Student: The target is UPF0250 protein A9R00_04370 from Oceanospirillales: MPIKSTLPKGALSGNKTPKDAPKIEFPCANYPVKVVGQCIAGYDTIVIEVMRRYDPSLDISKVHAKDSAKGTFRSITLYINATGKDQLEKLHAELTSLDCVKMVM

The starting binder is an antibody Fv, numbered sequentially along each chain: VH: QVQLVQSGAEVKKPGASVKVSCKASGYTFTSYPLNWMRQAPGQGLEWMGWIEPLIGKLKYADKFQGRVTFTLDTSISTAYMELSRLRSDDTAVYYCARDEYKSPFYFAYWGQGTLVTVSS VL: DVVMTQSPLSLPVTLGQPASISCRSSQSLVNFNGNTYLHWYLQKPGQSPQLLIYKASNRASGVPDRFSGSGSGTDFTLKISRVEAEDVGVYYCMQSIQEPLTFGQGTKLEIK

Modelled complex:
């Protein structure tokens, strides 16, 4: 069963990063968030509405979207201003709680 | 109070086109997709596709691909469905409905319907 | 396409008696998160469809508690515990697990 959230190891913990893993310093502009889920009406809109709550400056003109070859799944990537571990953890938790979301990376 | 108000009934000849409007009020138009359905007299419901106003993405059911066009005018919170090359079996009531996608996709709000009659 | 099959297609019921409508899907309506994308609508004579039940078992706002939905996977049931005159109309199940969205054929409920 795939993991619903794929945050980099140590990104949110601070104390448990592997030696080679990059550390995230905040604020981090243009932080990519990729959301994979059901290819259905309203997928992009619900994901964007969640993202806006955590970054009101979100630029939806920079949305990158791709459908799977069969058209069963859709991924959407947006770039947020990441302001802290708490923000990222809450964002990823809320995204993974969505009915239509399979994975957040 | 969410409301979807559709344009009035239309009578068309085969080969013509029809454009049905759906004016939304009582909510943020760009936050919810709209779906189009139709129902032939005495028959069940048939999904035609959707359009979402935030990005402008849309989908047509395969049956209507090449004949249907969805458009929007966000300045007046209005969606349009145009069906071309009409045939007698396109006679139906056409509905717009708001997608309640925040918790599984289902339609709590429907327009009142627009009867389109295609007669020779 | 997901085929939705309702039974019965015609349902005459005595006022005050229970009614039950079956809906079967040609494939599971449960998504990868365990949610069930099966919904029920009532179309009263001369009206637009109205939502009764969403996600198999949740009553929509304003729907009386005599309506209940149940089922899982591919088999679903709408129950009315005591039929009232205002319940007359055509009941549709709908799946939204995948496009195209598809409806059952409808069950016409009538008072006999």
């Amino acid at each position: 069963m795939p993991i619903k959230s794929t945050l980099p190891k140590g990104a949110l913990s601070g104390n448990k990063t592997p030696k080679d893993a990059p550390k995230i310093e905040f604020p981090c502009a243009n932080y990519p968030v990729k959301v994979v889920g059901q290819c259905i009406a309203g997928y992009d809109t619900i994901v964007i509405e969640v993202m806006r709550r955590y970054d009101p400056s979100l630029d939806i003109s920079k949305v990158h979207a791709k459908d799977s070859a069969k058209g069963t799944f859709r991924s959407i990537t947006l770039y947020i201003n990441a302001t802290g571990k708490d923000q990222l953890e809450k964002l990823h938790a809320e995204l993974t709680s969505l009915d239509c979301v399979k994975m957040v990376m | 109070q969410v409301q979807l108000v559709q344009s009035g009934a239309e009578v068309k000849k085969p080969g013509a086109s029809v454009k049905v409007s759906c004016k939304a009020s009582g909510y943020t138009f760009t936050s919810y997709p709209l779906n189009w359905m139709r129902q032939a007299p005495g028959q069940g419901l048939e999904w035609m596709g959707w359009i979402e106003p935030l990005i402008g993405k849309l989908k047509y059911a395969d049956k209507f691909q090449g004949r249907v066009t969805f458009t929007l005018d966000t300045s007046i919170s209005t969606a349009y469905m145009e069906l071309s090359r009409l045939r007698s079996d396109d006679t139906a009531v056409y509905y717009c409905a708001r997608d309640e996608y925040k918790s599984p996709f289902y339609f709590a709000y429907w327009g009142q319907g627009t009867l389109v009659t295609v007669s020779s | 396409d997901v085929v939705m099959t309702q039974s019965p297609l015609s349902l005459p019921v005595t006022l005050g008696q229970p009614a039950s409508i079956s809906c079967r899907s040609s494939q599971s309506l449960v998504n990868f998160n365990g949610n069930t994308y099966l919904h029920w609508y009532l179309q009263k004579p001369g009206q637009s469809p109205q939502l009764l039940i969403y996600k198999a078992s949740n009553r929509a706002s304003g729907v009386p508690d005599r309506f209940s939905g149940s089922g899982s996977g591919t088999d679903f049931t709408l129950k009315i515990s005591r039929v009232e005159a205002e319940d007359v109309g055509v009941y549709y199940c709908m799946q939204s697990i995948q496009e195209p969205l598809t409806f059952g054929q409808g069950t016409k409920l009538e008072i006999k």

How does it sit?

Tutor: Heavy CDR-H2 and CDR-H3 lie along the target helix around Thr45. Light CDR-L1 nestles Phe32 against target Gln38 and Phe73 and hydrogen-bonds to the loop around target Asp99. All structures and binding effects here are computed, and would need confirming by experiment.

Student: What does the first trial, light E99D, do?

Tutor: It comes out about level in the prediction. Glu99 in CDR-L3 only grazes target Cys39 through Ala41, so the shorter Asp, which makes no lasting contact, probably has little to lose.

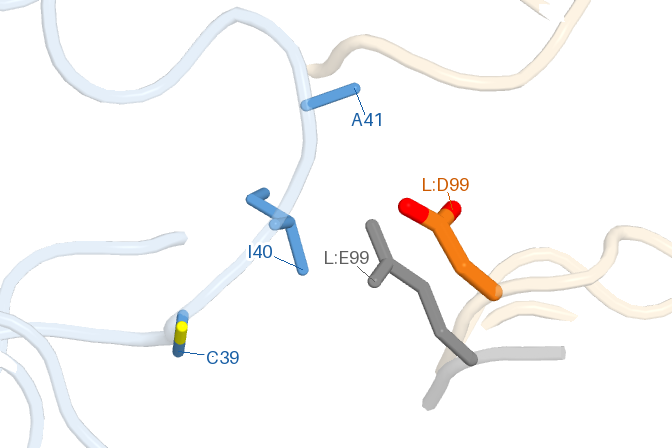
Light E99D near target Cys39, Ile40 and Ala41, with the old side chain gray, the new orange and target residues blue. Each close-up shows one of several predicted models, with close polar atoms joined by dashes; some don't hold up in repeat predictions, and the text doesn't count them.

Student: And heavy K57R?

Tutor: That comes out ahead and becomes the best design so far. Both residues lie against the like-charged target Arg74, but Arg adds a hydrogen bond from CDR-H2 to the target's Ile40 backbone, which may explain the gain.

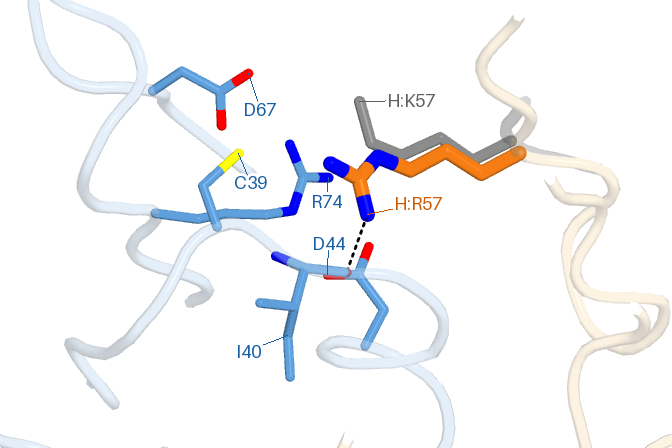
Heavy K57R with target Ile40, Asp44 and Arg74.

Student: What about adding heavy K102L?

Tutor: The prediction hardly moves, so Lys stays. Leu in CDR-H3 trades an unfavorable charge near target Arg53 for nonpolar contact with target Ile46, Val50 and Leu98. Light Asn35 loses its bond to target Asp99, perhaps offsetting that.

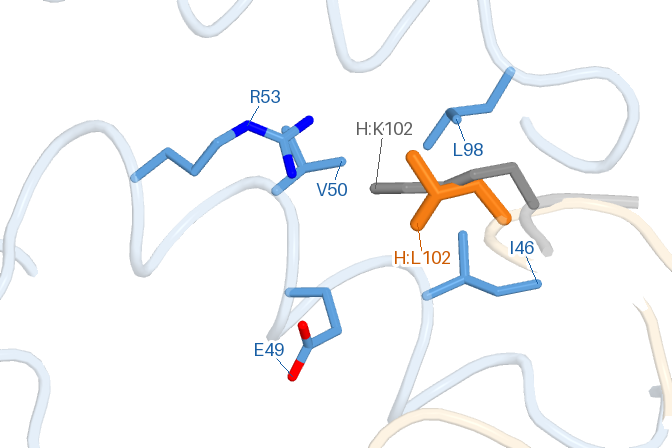
Heavy K102L with target Ile46, Val50, Arg53 and Leu98.

Student: Heavy E52H with light N35T?

Tutor: The pair falls far behind. Heavy Glu52 hydrogen-bonds to target Thr45, and light Asn35 to target Asp99. The variant cannot be placed reliably, so its contacts are unknown, and neither swap can be singled out.

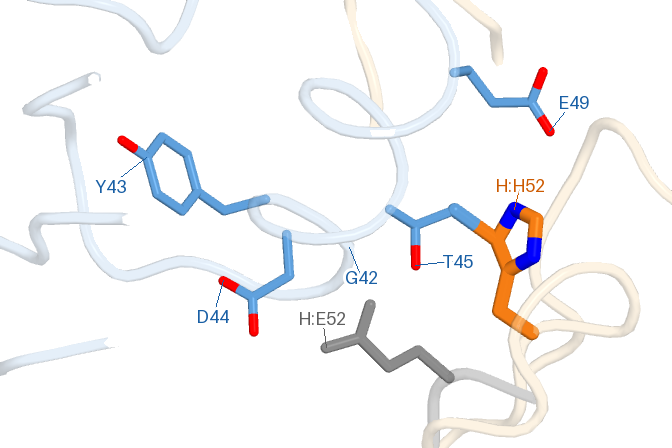
Heavy E52H with target Gly42, Asp44 and Thr45.

Student: How does light Y37L fare?

Tutor: It comes out far ahead and is carried forward. Tyr and Leu both merely brush the target from CDR-L1. Elsewhere, heavy Pro104 gains contact with target Ile46 and Cys100, and heavy Phe105 with target Asp99, so the smaller residue may let CDR-H3 settle closer.

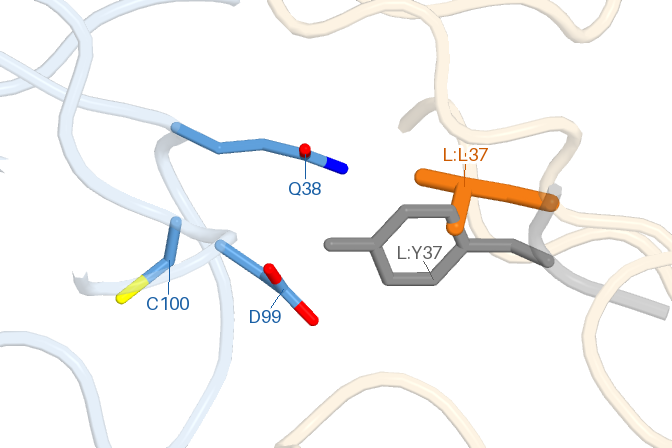
Light Y37L with target Gln38, Asp99 and Cys100.

Student: And heavy D99I plus heavy E100P?

Tutor: Together they move ahead, and both join the best design so far. Neither original CDR-H3 residue holds the target; Ile now skims target Gly42 and Ile46, while Pro makes no steady contact. Heavy Glu52 and Ser103 gain hydrogen bonds to target Gly42 and Asp99, respectively. The loop may be better shaped, but the credit belongs to the pair.

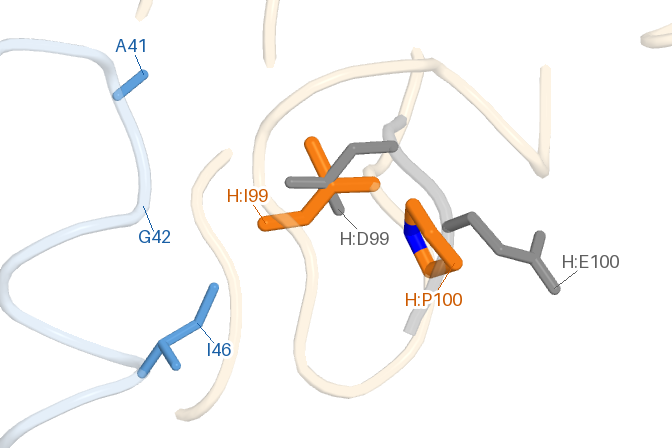
Heavy D99I and E100P with target Ala41, Gly42 and Ile46.

Student: What of heavy R57Q with light E99D?

Tutor: This trial comes out behind. By now heavy Arg57 forms a salt bridge with target Asp44, which Gln reduces to a hydrogen bond. Light Glu99 now bonds to the target's Ala41 backbone, which Asp misses. Either loss could matter.

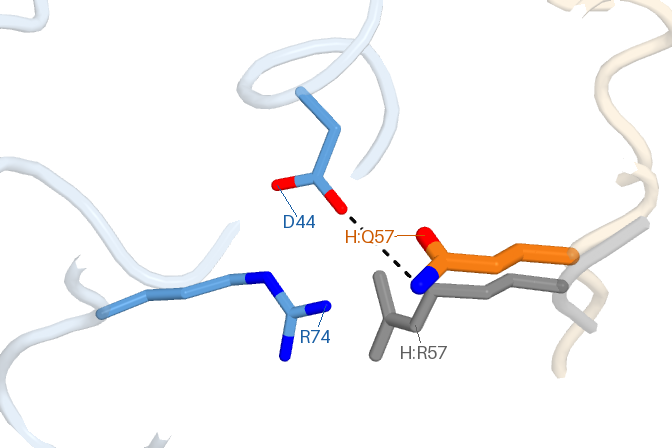
Heavy R57Q with target Asp44 and Arg74.

Student: Suppose heavy R57Q comes with light N33D instead?

Tutor: That lands far behind the best design so far, with no trustworthy model of the complex. Light Asn33 bonds to the backbone of target Asp99 and Val101. An Asp side chain cannot donate hydrogen bonds and might repel target Asp99, though its effect is not isolated.

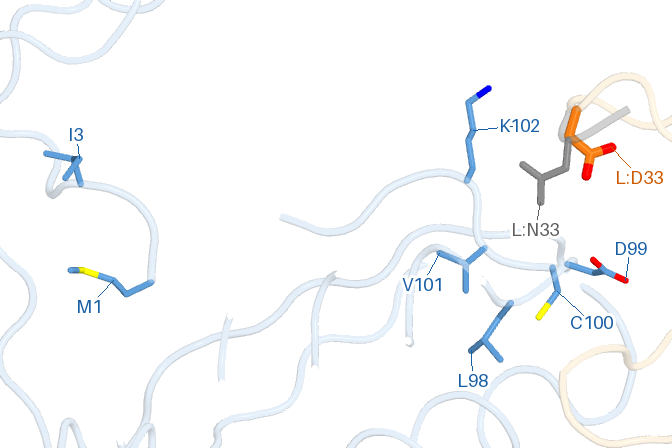
Light N33D with target Leu98, Asp99 and Val101.

Student: Heavy I55V?

Tutor: It is roughly a tie, and Ile stays. Both rest against target Asp44 from CDR-H2, so the extra carbon seems dispensable.

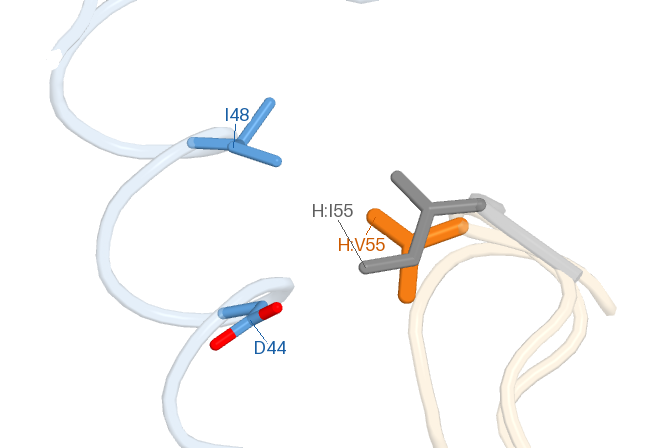
Heavy I55V with target Asp44 and Ile48.

Student: What happens with heavy K102L and heavy F105I together?

Tutor: The prediction puts them behind. Leu gives up the salt bridge heavy Lys102 now makes with target Glu94. Heavy Phe105 spreads across target Gln38, Ile40, Asp99 and Cys100, of which Ile retains only Asp99. Both losses plausibly contribute.

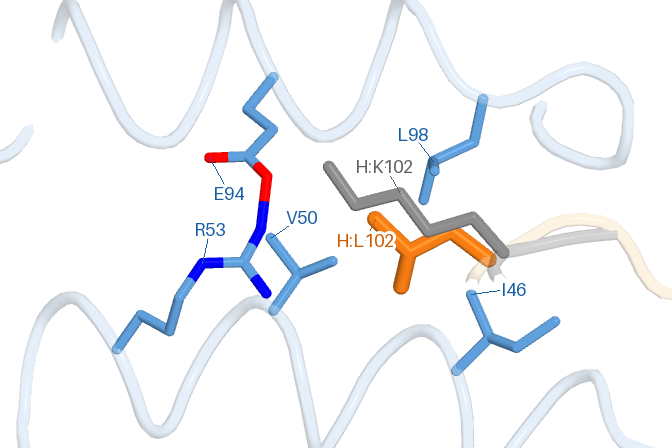
Heavy K102L with target Val50, Glu94 and Leu98.

Student: And heavy Y32G with light L101F?

Tutor: They come out far behind. In CDR-H1, Gly grazes target Thr45 much as Tyr does; in CDR-L3, Phe meets target Ile40 more fully than Leu. Heavy Glu52 loses its bond to target Gly42, and heavy Lys102 its bridge to target Glu94, suggesting the pair shifts the binder.

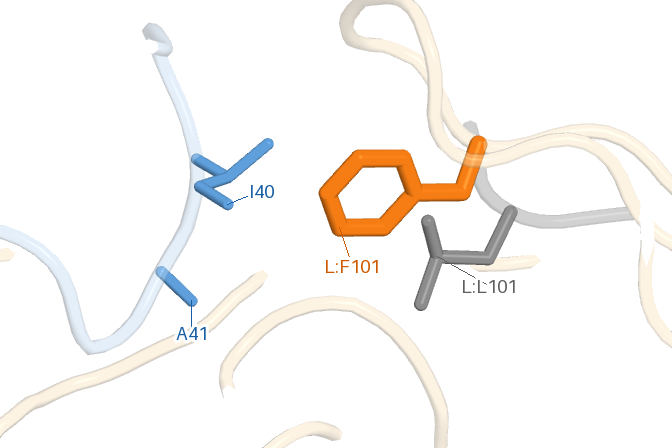
Light L101F with target Ile40 and Ala41.

Student: How about heavy Y101Q with light N33W?

Tutor: That combination ends up behind. Gln exchanges Tyr's faint touch on target Arg53 for one on target Ile46. Trp leans against target Lys4 and Val101, keeping Asn's backbone bond to the latter but not to target Asp99. Heavy Glu52 also loses bonds, so the cost may be spread out.

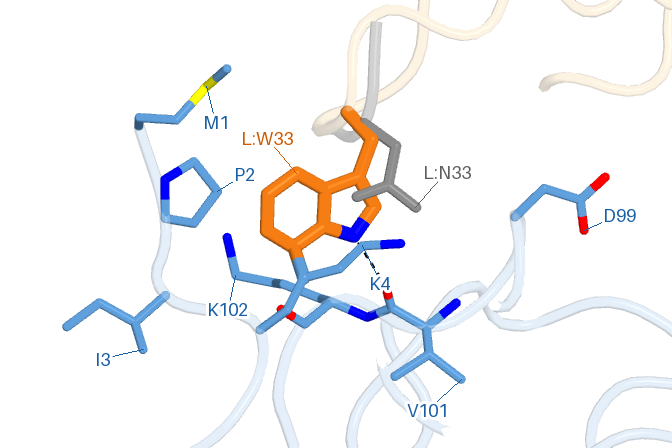
Light N33W with target Lys4, Asp99 and Val101.

Student: Light E99V?

Tutor: It drops far behind. Val contacts target Cys39 and Gly71 in place of Glu's bond to the target's Ala41 backbone, and heavy Ser103 lets go of target Asp99. Since Asp is tolerated here in the starting design, the cost may reflect a shifted fit as well as the lost bond.

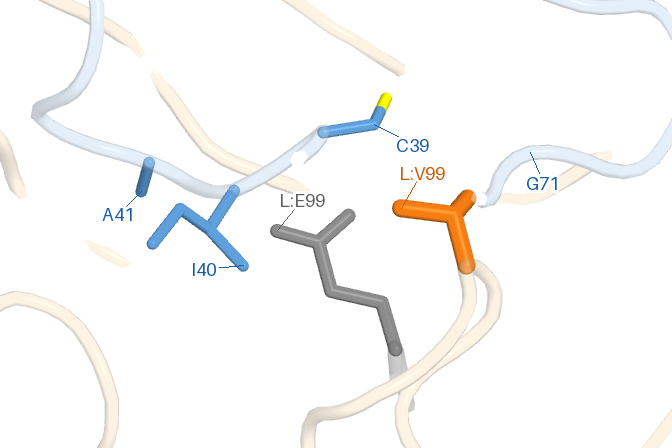
Light E99V with target Cys39, Ala41 and Gly71.

Student: What does heavy E52N do?

Tutor: It comes out behind. Asn removes a like charge near target Asp44 and still bonds to target Thr45, but loses the backbone bonds to target Gly42 and Thr45. Glu's reach and charge seem worth the repulsion.

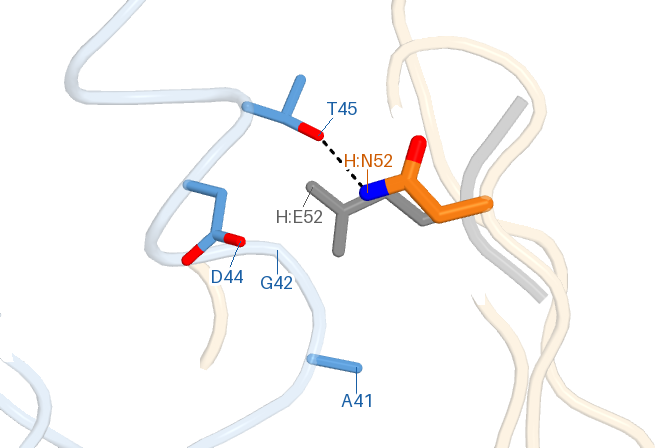
Heavy E52N with target Gly42, Asp44 and Thr45.

Student: And heavy P104R?

Tutor: The prediction places it far behind. Pro fits among target Ile40, Gly42, Ile46 and Cys100. Arg abandons that largely nonpolar patch for a salt bridge with target Asp99, apparently a poor exchange.

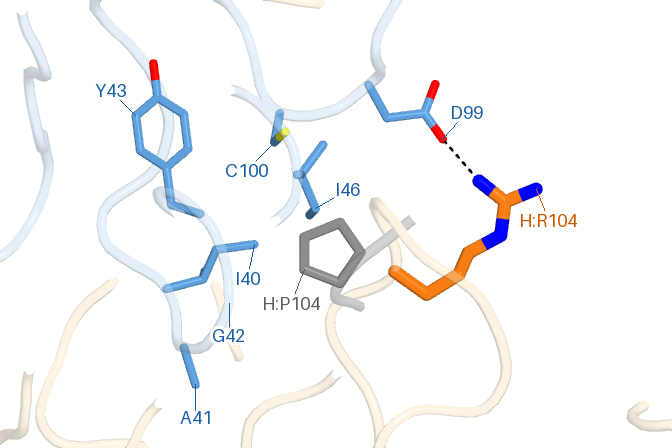
Heavy P104R with target Ile40, Ile46, Asp99 and Cys100.

Student: Heavy Y101L?

Tutor: That falls behind. Tyr only brushes target Arg53, and Leu target Ile46, so direct contacts explain little. Neighboring heavy Lys102 loses target Glu94 and Leu98, hinting that Tyr helps position the loop.

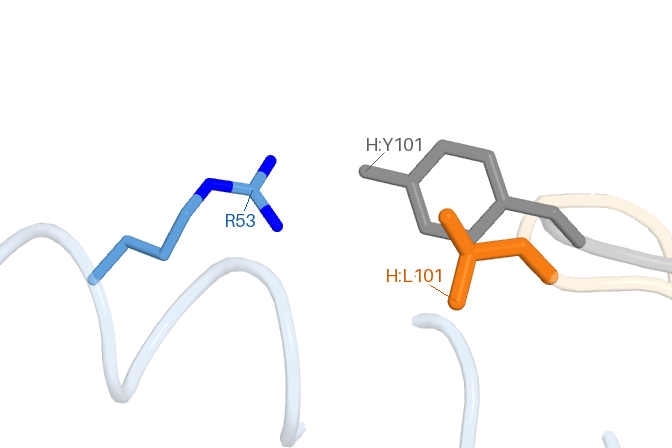
Heavy Y101L with target Arg53.

Student: Which design is best overall?

Tutor: The one carrying heavy K57R, D99I and E100P with light Y37L. It comes out far ahead of the start, with a confidently predicted interface: VH: QVQLVQSGAEVKKPGASVKVSCKASGYTFTSYPLNWMRQAPGQGLEWMGWIEPLIGRLKYADKFQGRVTFTLDTSISTAYMELSRLRSDDTAVYYCARIPYKSPFYFAYWGQGTLVTVSS VL: DVVMTQSPLSLPVTLGQPASISCRSSQSLVNFNGNTLLHWYLQKPGQSPQLLIYKASNRASGVPDRFSGSGSGTDFTLKISRVEAEDVGVYYCMQSIQEPLTFGQGTKLEIK

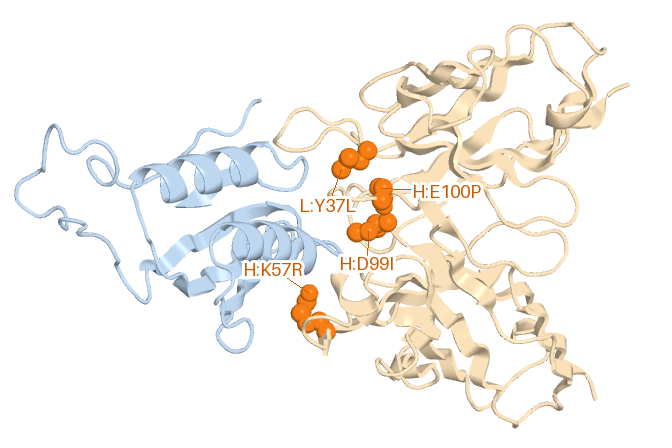
The final complex, with the target pale blue, the binder pale orange and side chains that differ from the start as orange spheres.

Student: So what does this target want from a binder?

Tutor: In the heavy chain, the predictions favor compact Pro104, and probably aromatic Phe105, against the patch around target Ile40 and Cys100. Long polar side chains flank them: heavy Glu52 for target Gly42 and Thr45, and heavy Arg57 for target Asp44. Heavy Lys102 reaches target Glu94, though Leu ties with it in an earlier design.

In the light chain, the modelled interface rests on aromatic Phe32, on Asn33 and Glu99 bonding to target backbone, and on Lys55 pairing with target Asp99. Positions with little contact matter too: the predictions favor light Leu37, heavy Tyr101, and heavy Ile99 together with Pro100. They argue against Arg at heavy 104, Val at light 99 and a shorter, neutral residue at heavy 52, and more broadly against new contacts gained at the expense of backbone hydrogen bonds or the fit of CDR-H3.